# Charge, Grease and a Strand Edge: An Antibody Against Ribosomal Protein uS17

Small ribosomal subunit protein uS17, from bacteria, is a small protein that binds ribosomal RNA, and its surface is rich in positive charge. The site studied here poses a mixed problem. Arginines and lysines crowd a flexible loop and the neighboring strands, a narrow greasy strip runs between them, and a few acidic residues interrupt the pattern. A binder must answer the charge without losing the grease. The binder is an antibody Fv, a paired heavy and light variable domain.

Target, uS17: MAEPNPPHSQIPPPVPAAYTRGSRKTRTGEVISSSMNKTIVVRTVTRVPHPKFGKIVSQMKKFYVHDEANKAKTGDTVRIMETRPLSKLKRWRLVEIIQK

Starting antibody, VH then VL: VH: DVQLQESGPSLVKPSQTLSLTCSVTGDSIFSGFWSWIRKFPGNRLEYMGYVLSEDFIFYNPSLKSRISITRDTSKNQYYLDLNSVTTEDTATYYCANFNLYYWGQGTLVTVSA VL: DIVLTQSPATLSVTPGNSVSLSCRASQSVENSLHWYQQKSHESPRLLIKYAKIRESGIPSRFRGRGRGTRFRLSINSVETEDFGMYFCQQSEDDRKTFGGGTKLEIK

In silico complex, binder last:
């Protein structure tokens, strides 16, 4: 029977929950450019009611996404997660390649 | 090719801190998200949280006042600290990658006086 | 909070027969619903990701379907190696909630 290991963290009592909450937004989309170093461009398509007519239309958005390992290629379906700004345009991070 | 291995004590007394290490081989932990999960007696699984960096973490709200997940990239290891344990924290603890594709073998930790 | 309810809790089957396992989410998880198998003394193994996508190396007798709040895992012609626990898990939010599991056992 071994004694428990000492704690690895030297951080005192828990930080406020707002910083550690799992409320970061995620999106699924298609990689439309992978030519930049550690950056991909992802296009998402959502279906939303038209603000005046109520008819469902497609809305497209582009995101600049951090890909630390340069894993994603144009044409991949990916999941991305909102993060603190990494640059002026880059506020998302690649978390998964769903389909290639 | 990625392998994860949990290590730490198998018995912890109530009110102590449960501390576990996950050693990762076959990939660097620097650029990825890394998870802890536990399975209670009776086959209930609970996702505990993940770490990417000091500024990018998630802790399950049920554990937020007691849990800390940290990492040491020079050792390619990441860690679980769970404070103030009770017998209800008895479980098998697993480390895994973010998407839960790769799991360690699990280590049973019993909390008992 | 997203709650995943699996049914039945236990499913007894003779090898060669087919089964279907249910997972219901208390609110929509879109297609972010995944299925795991866990045999005795083993770690969980990913079978199906994003409701329908079979993980590499998983036999074709495993099929997933569903979207939103209702999901099913089908196993056609159950083999003796298939007995064990089956869990659904959502990744729509960071809580990554698991269902309570279905035990698949020999009849």
């Amino acid at each position: 029977m071994a004694e428990p290991n000492p704690p690895h963290s030297q951080i005192p009592p828990p930080v406020p929950a707002a910083y550690t909450r799992g409320s970061r937004k995620t999106r699924t989309g298609e990689v439309i450019s992978s030519s930049m170093n550690k950056t991909i461009v992802v296009r998402t398509v959502t279906r939303v009611p038209h603000p005046k007519f109520g008819k469902i239309v497609s809305q497209m958005k582009k995101f600049y996404v951090h890909d630390e390992a340069n894993k994603a290629k144009t044409g991949d379906t990916v999941r991305i997660m909102e993060t603190r700004p990494l640059s002026k345009l880059k506020r998302w991070r690649l978390v998964e390649i769903i389909q290639k | 090719d990625v392998q994860l291995q949990e290590s730490g004590p198998s018995l912890v007394k109530p009110s102590q801190t449960l501390s576990l290490t996950c050693s990762v081989t076959g990939d660097s932990i620097f650029s990825g998200f890394w998870s802890w999960i536990r399975k209670f007696p009776g086959n209930r699984l609970e996702y505990m949280g993940y770490v990417l960096s000091e500024d990018f973490i998630f802790y399950n709200p049920s554990l937020k006042s007691r849990i800390s997940i940290t990492r040491d990239t020079s050792k390619n290891q990441y860690y679980l600290d769970l404070n103030s344990v009770t017998t209800e924290d008895t479980a098998t603890y697993y480390c895994a990658n973010f998407n839960l594709y790769y799991w360690g073998q699990g280590t049973l930790v019993t909390v008992s006086a | 909070d997203i709650v995943l309810t699996q049914s039945p809790a236990t499913l007894s089957v003779t090898p060669g027969n087919s089964v279907s396992l249910s997972c219901r989410a208390s609110q929509s998880v879109e297609n972010s619903l995944h299925w795991y198998q866990q045999k005795s003394h083993e770690s969980p193994r990913l079978l199906i990701k994003y409701a329908k996508i079979r993980e590499s190396g998983i036999p074709s007798r495993f099929r997933g379907r569903g979207r939103g709040t209702r999901f099913r895992l089908s196993i056609n012609s159950v083999e003796t190696e298939d007995f064990g626990m089956y869990f659904c898990q959502q990744s729509e939010d960071d809580r990554k909630t698991f269902g309570g599991g279905t035990k698949l056992e020999i009849k």

Binder residues carry the prefix H: or L:, and target residues have none. Numbering runs sequentially along each chain shown. Every structure and every verdict on binding below is computed, by comparing the interfaces that a structure prediction model proposes; nothing here is measured.

In the starting model, H:F33, H:L52 and H:F98 cover the strand residues M81, R93 and V95. H:Y101 and L:Y50 reach E96, L:E92 pairs with R79, and CDR-H2 lies along R24.

## CDR-H1, CDR-H3 and the Strand Residues

The first variant is H:F33Y + L:E92A. As a variant of the best design so far, it is predicted to be a much weaker binder of the target, so the start is kept. H:F33 rests on R93 and V95, and L:E92 forms a salt bridge with R79. The model finds no reliable docking for the mutant, so its new contacts cannot be read. Alanine carries no charge to offer R79, which may be part of the cost.

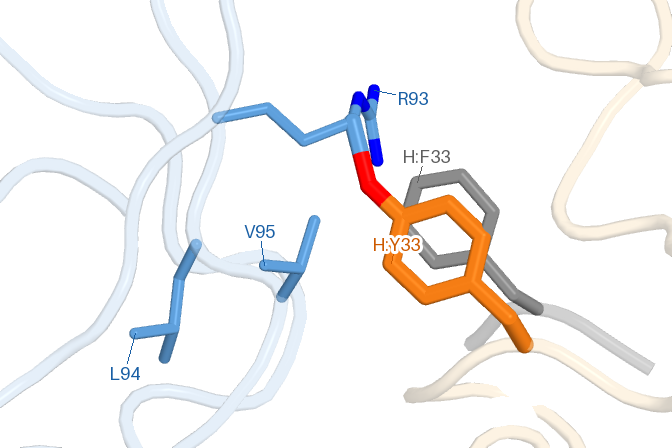
H:F33Y, with the old side chain in gray, the new one in orange and target residues R93, L94 and V95 in blue. These views use one predicted model apiece and draw its polar contacts as dashes; the description keeps to bonds found in a majority of the models.

Next comes H:S31E + H:Y101I. If we introduce this pair, what we will see is far looser binding, according to the prediction, and neither mutation is kept. H:S31 sits against E68, and H:Y101 hydrogen-bonds to E96. Again no trustworthy complex emerges. A glutamate facing E68 would set like charges against each other, a plausible cost, though the loss of the tyrosine cannot be separated from it.

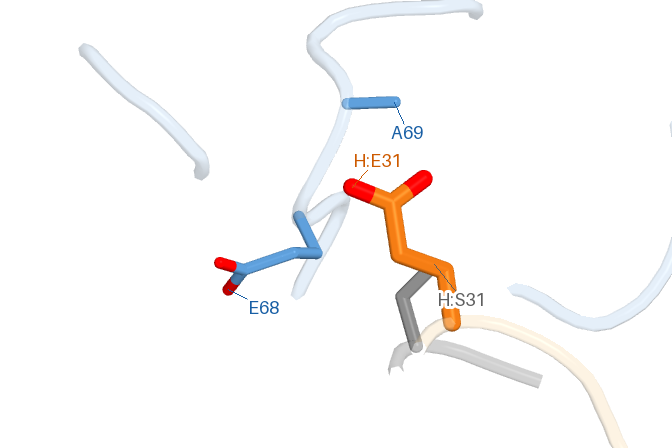
H:S31E, near target residues E68 and A69.

The third variant is H:F58I + L:Y50N. The predicted binding outcome, with the best design so far as the point of comparison, is a large loss, and the start stands. H:F58 has no lasting contact with the target, whereas L:Y50 hydrogen-bonds to E96 and covers I98. The mutant's docking is unresolved. Asparagine is polar but has no aromatic ring, so it probably cannot replace the tyrosine's broad contact.

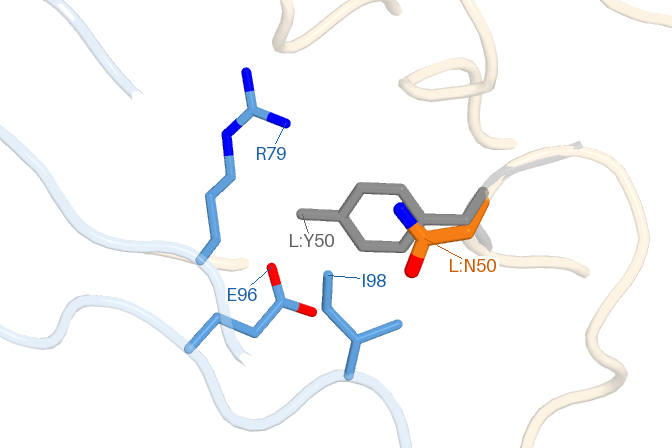
L:Y50N, laid onto the earlier design's pose, with target residues R79, E96 and I98.

## CDR-H2 and CDR-L3 Around the Arginines

Now consider H:I57Y + L:D94E. As a variant of the best design so far, it is predicted to be a stronger binder of the target, and both mutations are carried forward. Position H:57 hydrogen-bonds to R24 through its backbone before and after. L:D94 only grazes R24 and M81, while L:E94 forms a salt bridge with R24 and hydrogen-bonds to its backbone. The longer acid's reach is the likelier source of the gain, though the pair was not split.

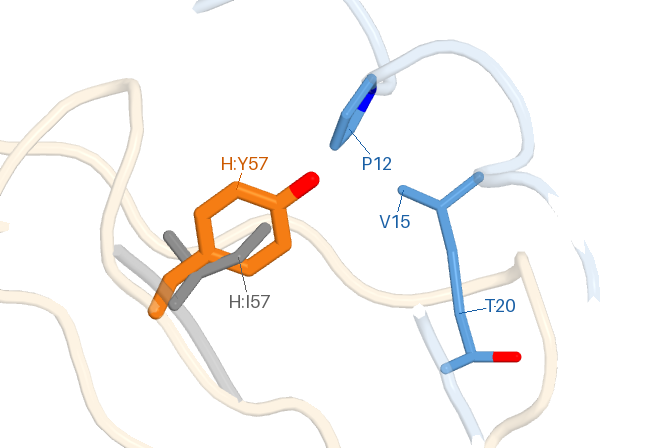
H:I57Y, with target residues P12, V15 and T20.

On this new background comes H:F33Y + L:E92L. If we introduce it, what we will see is looser binding, by the model's estimate, and the mutations are dropped. H:Y33 keeps the contacts with M81 and V95. L:L92 gives up the salt bridge with R79 but hydrogen-bonds to T26 through its backbone. L:D93 also gains a salt bridge with K25. These contacts do not clearly explain the loss.

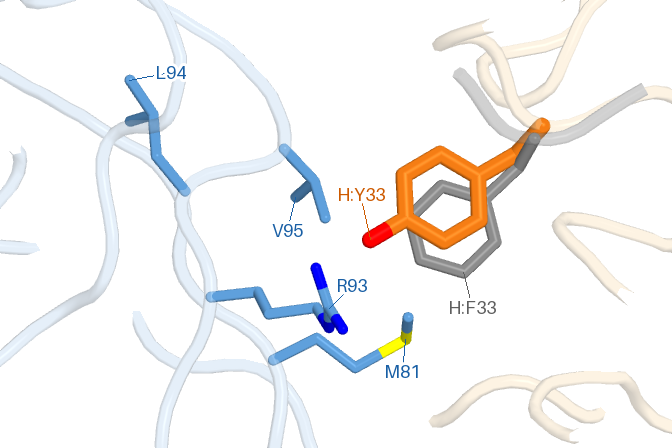
H:F33Y, with target residues M81, R93, L94 and V95.

The next variant is H:D55P + H:Y101W. The predicted binding outcome, with the best design so far as the point of comparison, is a large loss, and the design is unchanged. H:D55 forms a salt bridge with R84, and H:Y101 hydrogen-bonds to E96. The model settles on no dependable complex. Proline has no charge with which to answer R84, which may contribute, but the tryptophan is equally open to suspicion.

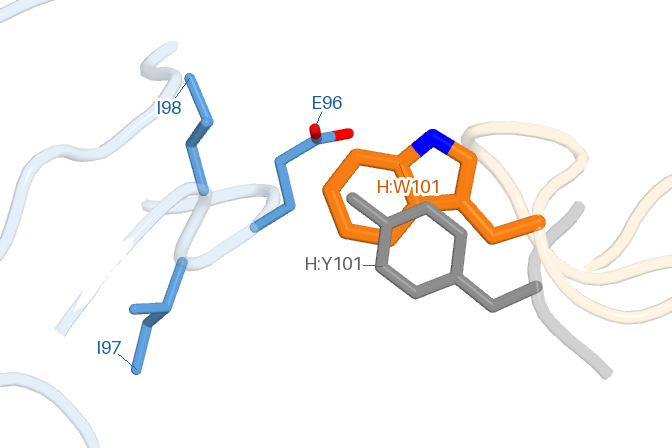
H:Y101W, with target residues E96, I97 and I98.

Two neighbors change together in L:E92L + L:D93W. As a variant of the best design so far, it is predicted to be an equally effective binder of the target, and it is not adopted. The salt bridge from L:E92 to R79 disappears, while L:L92 touches K25 and pairs with T26 through its backbone. L:D93 hardly meets S23, but L:W93 spreads over S23, R24 and K25. The large ring's added contact may offset the lost charge.

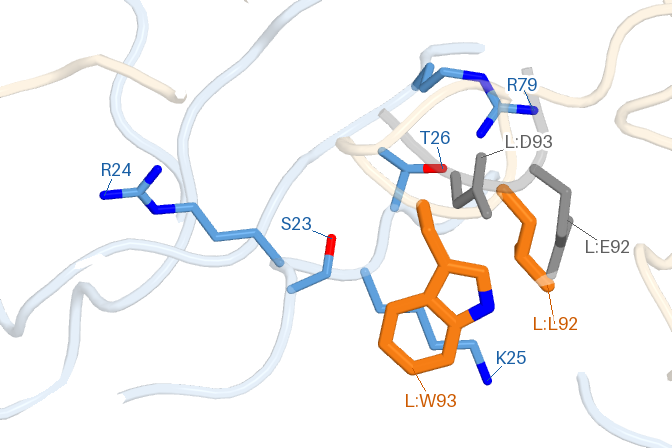
L:E92L + L:D93W, with target residues S23, R24, K25, T26 and R79.

## Position H:33 and the CDR-H2 Loop

Next is H:F33L + L:I53E. If we introduce it, what we will see is much looser binding, the model predicts, and the mutations are set aside. H:L33 keeps V95 but loses M81, and L:E53 hardly meets I98 and Q99, where L:I53 rested on Q99. The whole antibody also resettles: H:Y50 and H:Y57 lose R24, and L:E92 loses R79. Leucine lacks the aromatic face of phenylalanine, a possible cause that L:I53E leaves unproven.

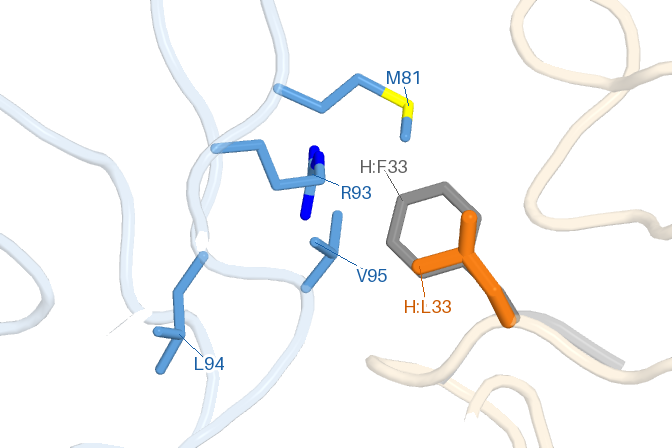
H:F33L, with target residues M81, R93, L94 and V95.

The variant H:F56D + H:Y57D puts two acids side by side. The predicted binding outcome, with the best design so far as the point of comparison, is a wash, so the pair is not taken up. H:F56 lies over R24, M81, T83 and R93; H:D56 instead forms salt bridges with R24 and R93 and hydrogen-bonds to T83. The backbone bond of H:57 moves from R24 to R21. L:E94 loses its salt bridge with R24, which may cancel the new charge pairing.

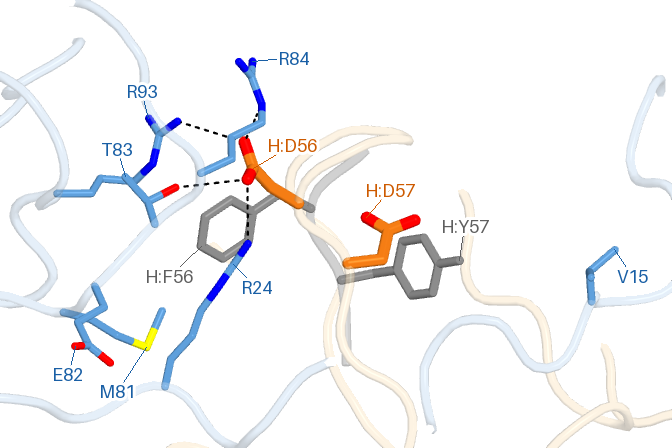
H:F56D + H:Y57D, with target residues V15, R24, M81, E82, T83, R84 and R93.

The same aspartate returns with a different partner in H:F56D + L:D93T. As a variant of the best design so far, it is predicted to be a stronger binder of the target, and both mutations are carried forward. H:D56 forms a salt bridge with R24, L:T93 touches K25, and L:K49 gains a salt bridge with E96. Some contacts with E68 are lost. An acid suits R24 better than a neutral ring does, which may explain the gain, although L:D93T could share in it.

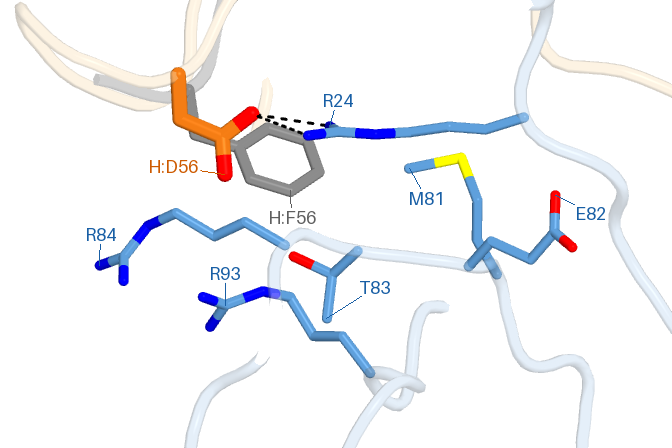
H:F56D, with target residues R24, M81, E82, T83, R84 and R93.

## The Light-Chain Face

The light chain alone changes in L:S32G + L:E94P. If we introduce this pair, what we will see is far looser binding, as modeled, and neither mutation is kept. L:S32 hydrogen-bonds to R79, and glycine makes no lasting contact. L:E94 holds R21 by a salt bridge and R24 by hydrogen bonds, whereas L:P94 touches only G22, and the antibody shifts on the target. Proline has neither the acid nor a backbone NH, a likely part of the damage.

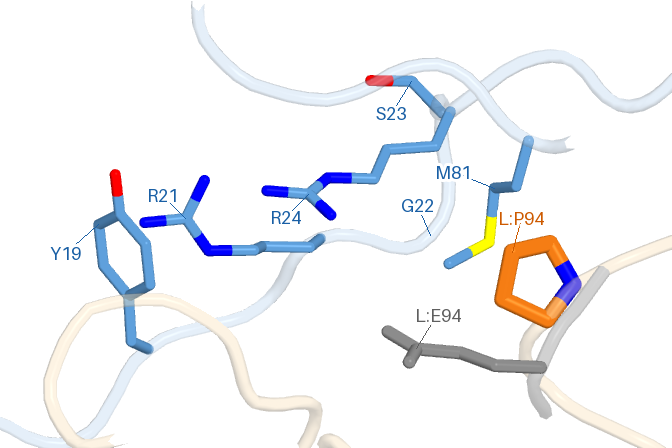
L:E94P, with target residues Y19, R21, G22, S23, R24 and M81.

A subtler pair is H:Y101F + L:Y50F, which removes two hydroxyls and keeps both rings. The predicted binding outcome, with the best design so far as the point of comparison, is a loss, and the tyrosines stay. Both hydrogen bonds to E96 vanish. L:F50 still covers R79 and I98, but H:F101 has no steady contact. Phenylalanine cannot hydrogen-bond through its side chain, which probably accounts for at least some of the loss.

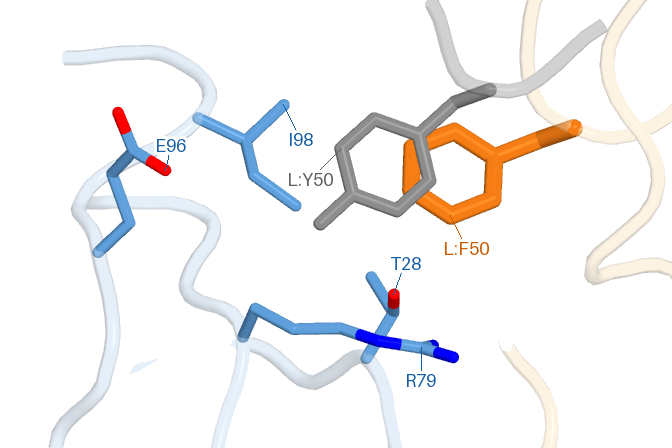
L:Y50F, with target residues T28, R79, E96 and I98.

The next variant is H:F98Y + L:Y50M. As a variant of the best design so far, it is predicted to be a much weaker binder of the target, and it is rejected. H:Y98 keeps M81 and V95. L:M50 still meets I98 and adds T28, but loses R79 and the hydrogen bond to E96. Methionine is greasy but cannot make that bond, a probable contribution; any cost of H:F98Y is hidden behind it.

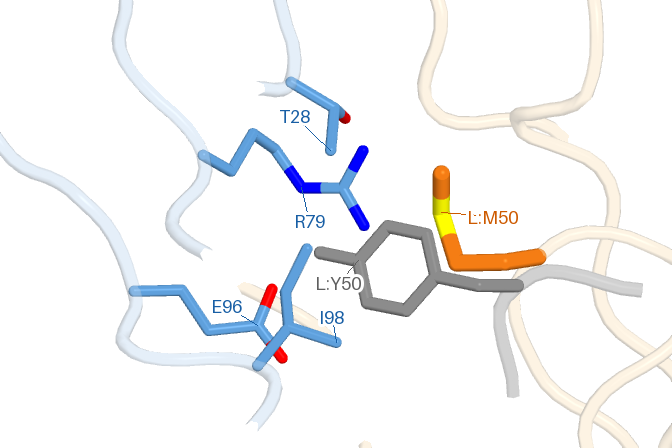
L:Y50M, with target residues T28, R79, E96 and I98.

## CDR-H1, CDR-H2 and CDR-H3 at the Center

H:F33Y + L:E92L now reappears, on a background that carries H:D56 and L:T93. If we introduce it here, what we will see is tighter binding, the model predicts, and both mutations are carried forward. H:Y33 keeps M81, R93 and V95. L:L92 loses salt bridges with R27 and R79 but keeps its backbone pairing with T26. H:N99 gains contacts with V95 and E96. The altered background presumably matters, since the same pair was predicted to weaken the earlier design, but the contacts do not show how.

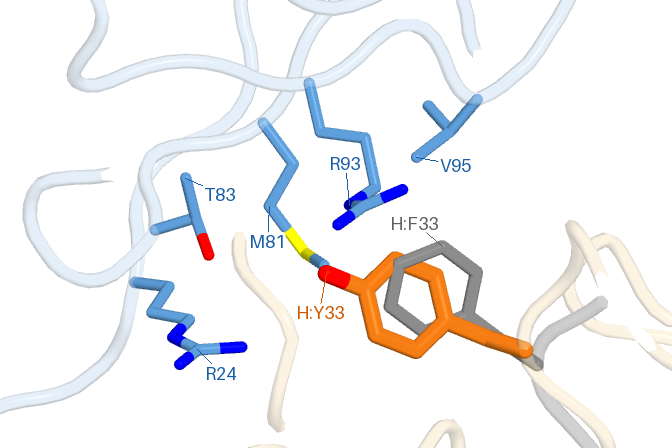
H:F33Y, with target residues R24, M81, T83, R93 and V95.

Next is H:D56E + H:F98S. The predicted binding outcome, with the best design so far as the point of comparison, is a large loss, and the design stays as it was. H:E56 keeps R24 and T83 and even adds a salt bridge with R84. H:S98, however, loses M81 and hardly meets V95. Serine is small and polar, so the missing greasy contact is the likelier cause, though the pair was not separated.

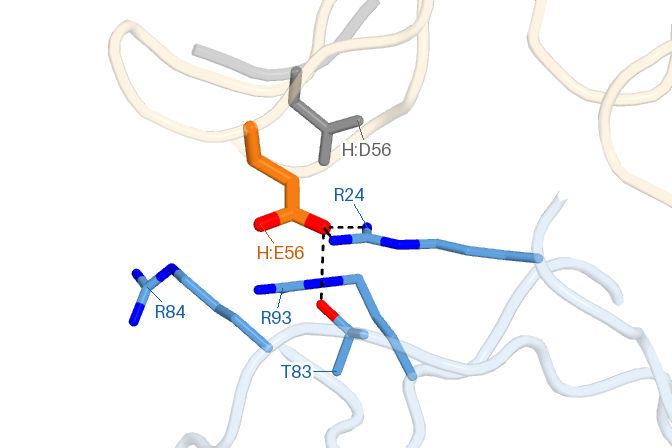
H:D56E, with target residues R24, T83, R84 and R93.

## CDR-L3 and the Heavy-Chain Flank

The variant L:S91R + L:K96A follows. As a variant of the best design so far, it is predicted to be an equally effective binder of the target, and it is not adopted. L:S91 hydrogen-bonds to T26 through its backbone, while L:R91 only skims T26 and R79. L:K96 has no lasting contact as lysine or alanine. The salt bridge from L:K49 to E96 also goes, apparently without a net penalty.

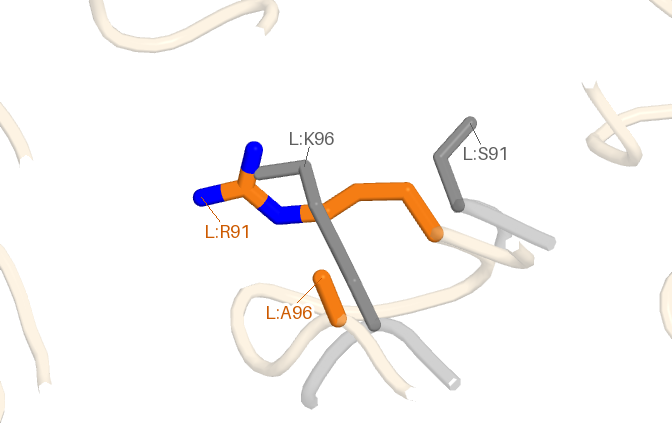
L:S91R + L:K96A, where no target residue is close enough to be drawn.

The last variant is H:D27N + H:Y59Q. If we introduce it, what we will see is steady binding, by prediction, and the original residues remain. Position H:27 makes no lasting contact either way. H:Y59 only brushes Y19, and H:Q59 only brushes P14. With so little at stake in either place, an unchanged result is unsurprising.

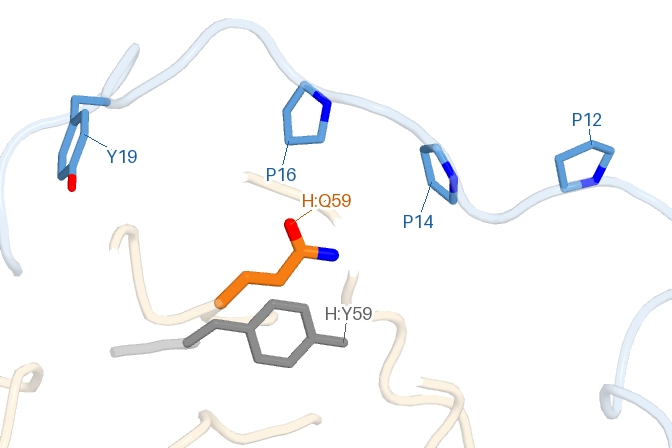
H:Y59Q, with target residues P12, P14, P16 and Y19.

## The Finished Complex

The overall best is the design that carries H:F33Y, H:F56D, H:I57Y, L:E92L, L:D93T and L:D94E. It is predicted to bind far better than the start.

Final antibody, VH then VL: VH: DVQLQESGPSLVKPSQTLSLTCSVTGDSIFSGYWSWIRKFPGNRLEYMGYVLSEDDYFYNPSLKSRISITRDTSKNQYYLDLNSVTTEDTATYYCANFNLYYWGQGTLVTVSA VL: DIVLTQSPATLSVTPGNSVSLSCRASQSVENSLHWYQQKSHESPRLLIKYAKIRESGIPSRFRGRGRGTRFRLSINSVETEDFGMYFCQQSLTERKTFGGGTKLEIK

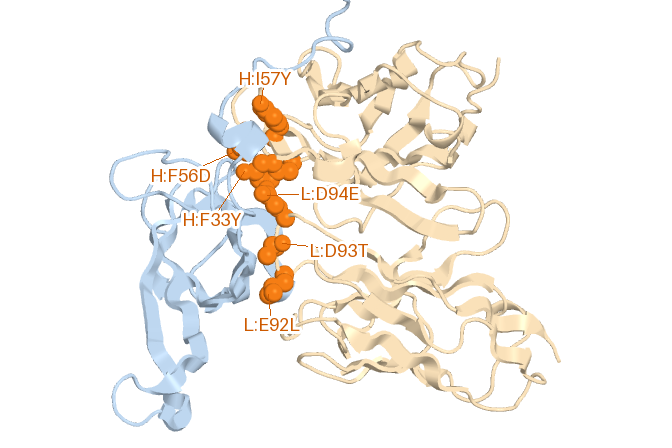
The whole final complex, with the target in pale blue, the binder in pale orange and the side chains that differ from the start as orange spheres.

## What This Target Wants From a Binder

The predictions favor a binder that sets acids against the arginines and keeps aromatic rings on the strand. At H:56, aspartate suits R24; glutamate keeps that contact, but was tried only beside a damaging partner. At L:94, glutamate answers R21 and R24, and proline is best avoided. H:D55 faces R84 and is probably worth keeping.

The greasy strip of M81 and V95 calls for a ring at H:33, where tyrosine does well in the final background but not in earlier ones. Phenylalanine is the safe choice at H:98, since both tyrosine and serine appeared in much weaker pairs.

Around E96, tyrosine is favored at H:101 and L:50. Every replacement tried at either position came in a weaker variant, always with a partner, so the exact share of each is unknown. An added acid near E68 is a risk.

L:92 depends on its surroundings: leucine works in the final design, where backbone pairing with T26 remains. L:91, L:96, H:27 and H:59 look tolerant, at least to the changes tried, and offer room for adjusting other properties.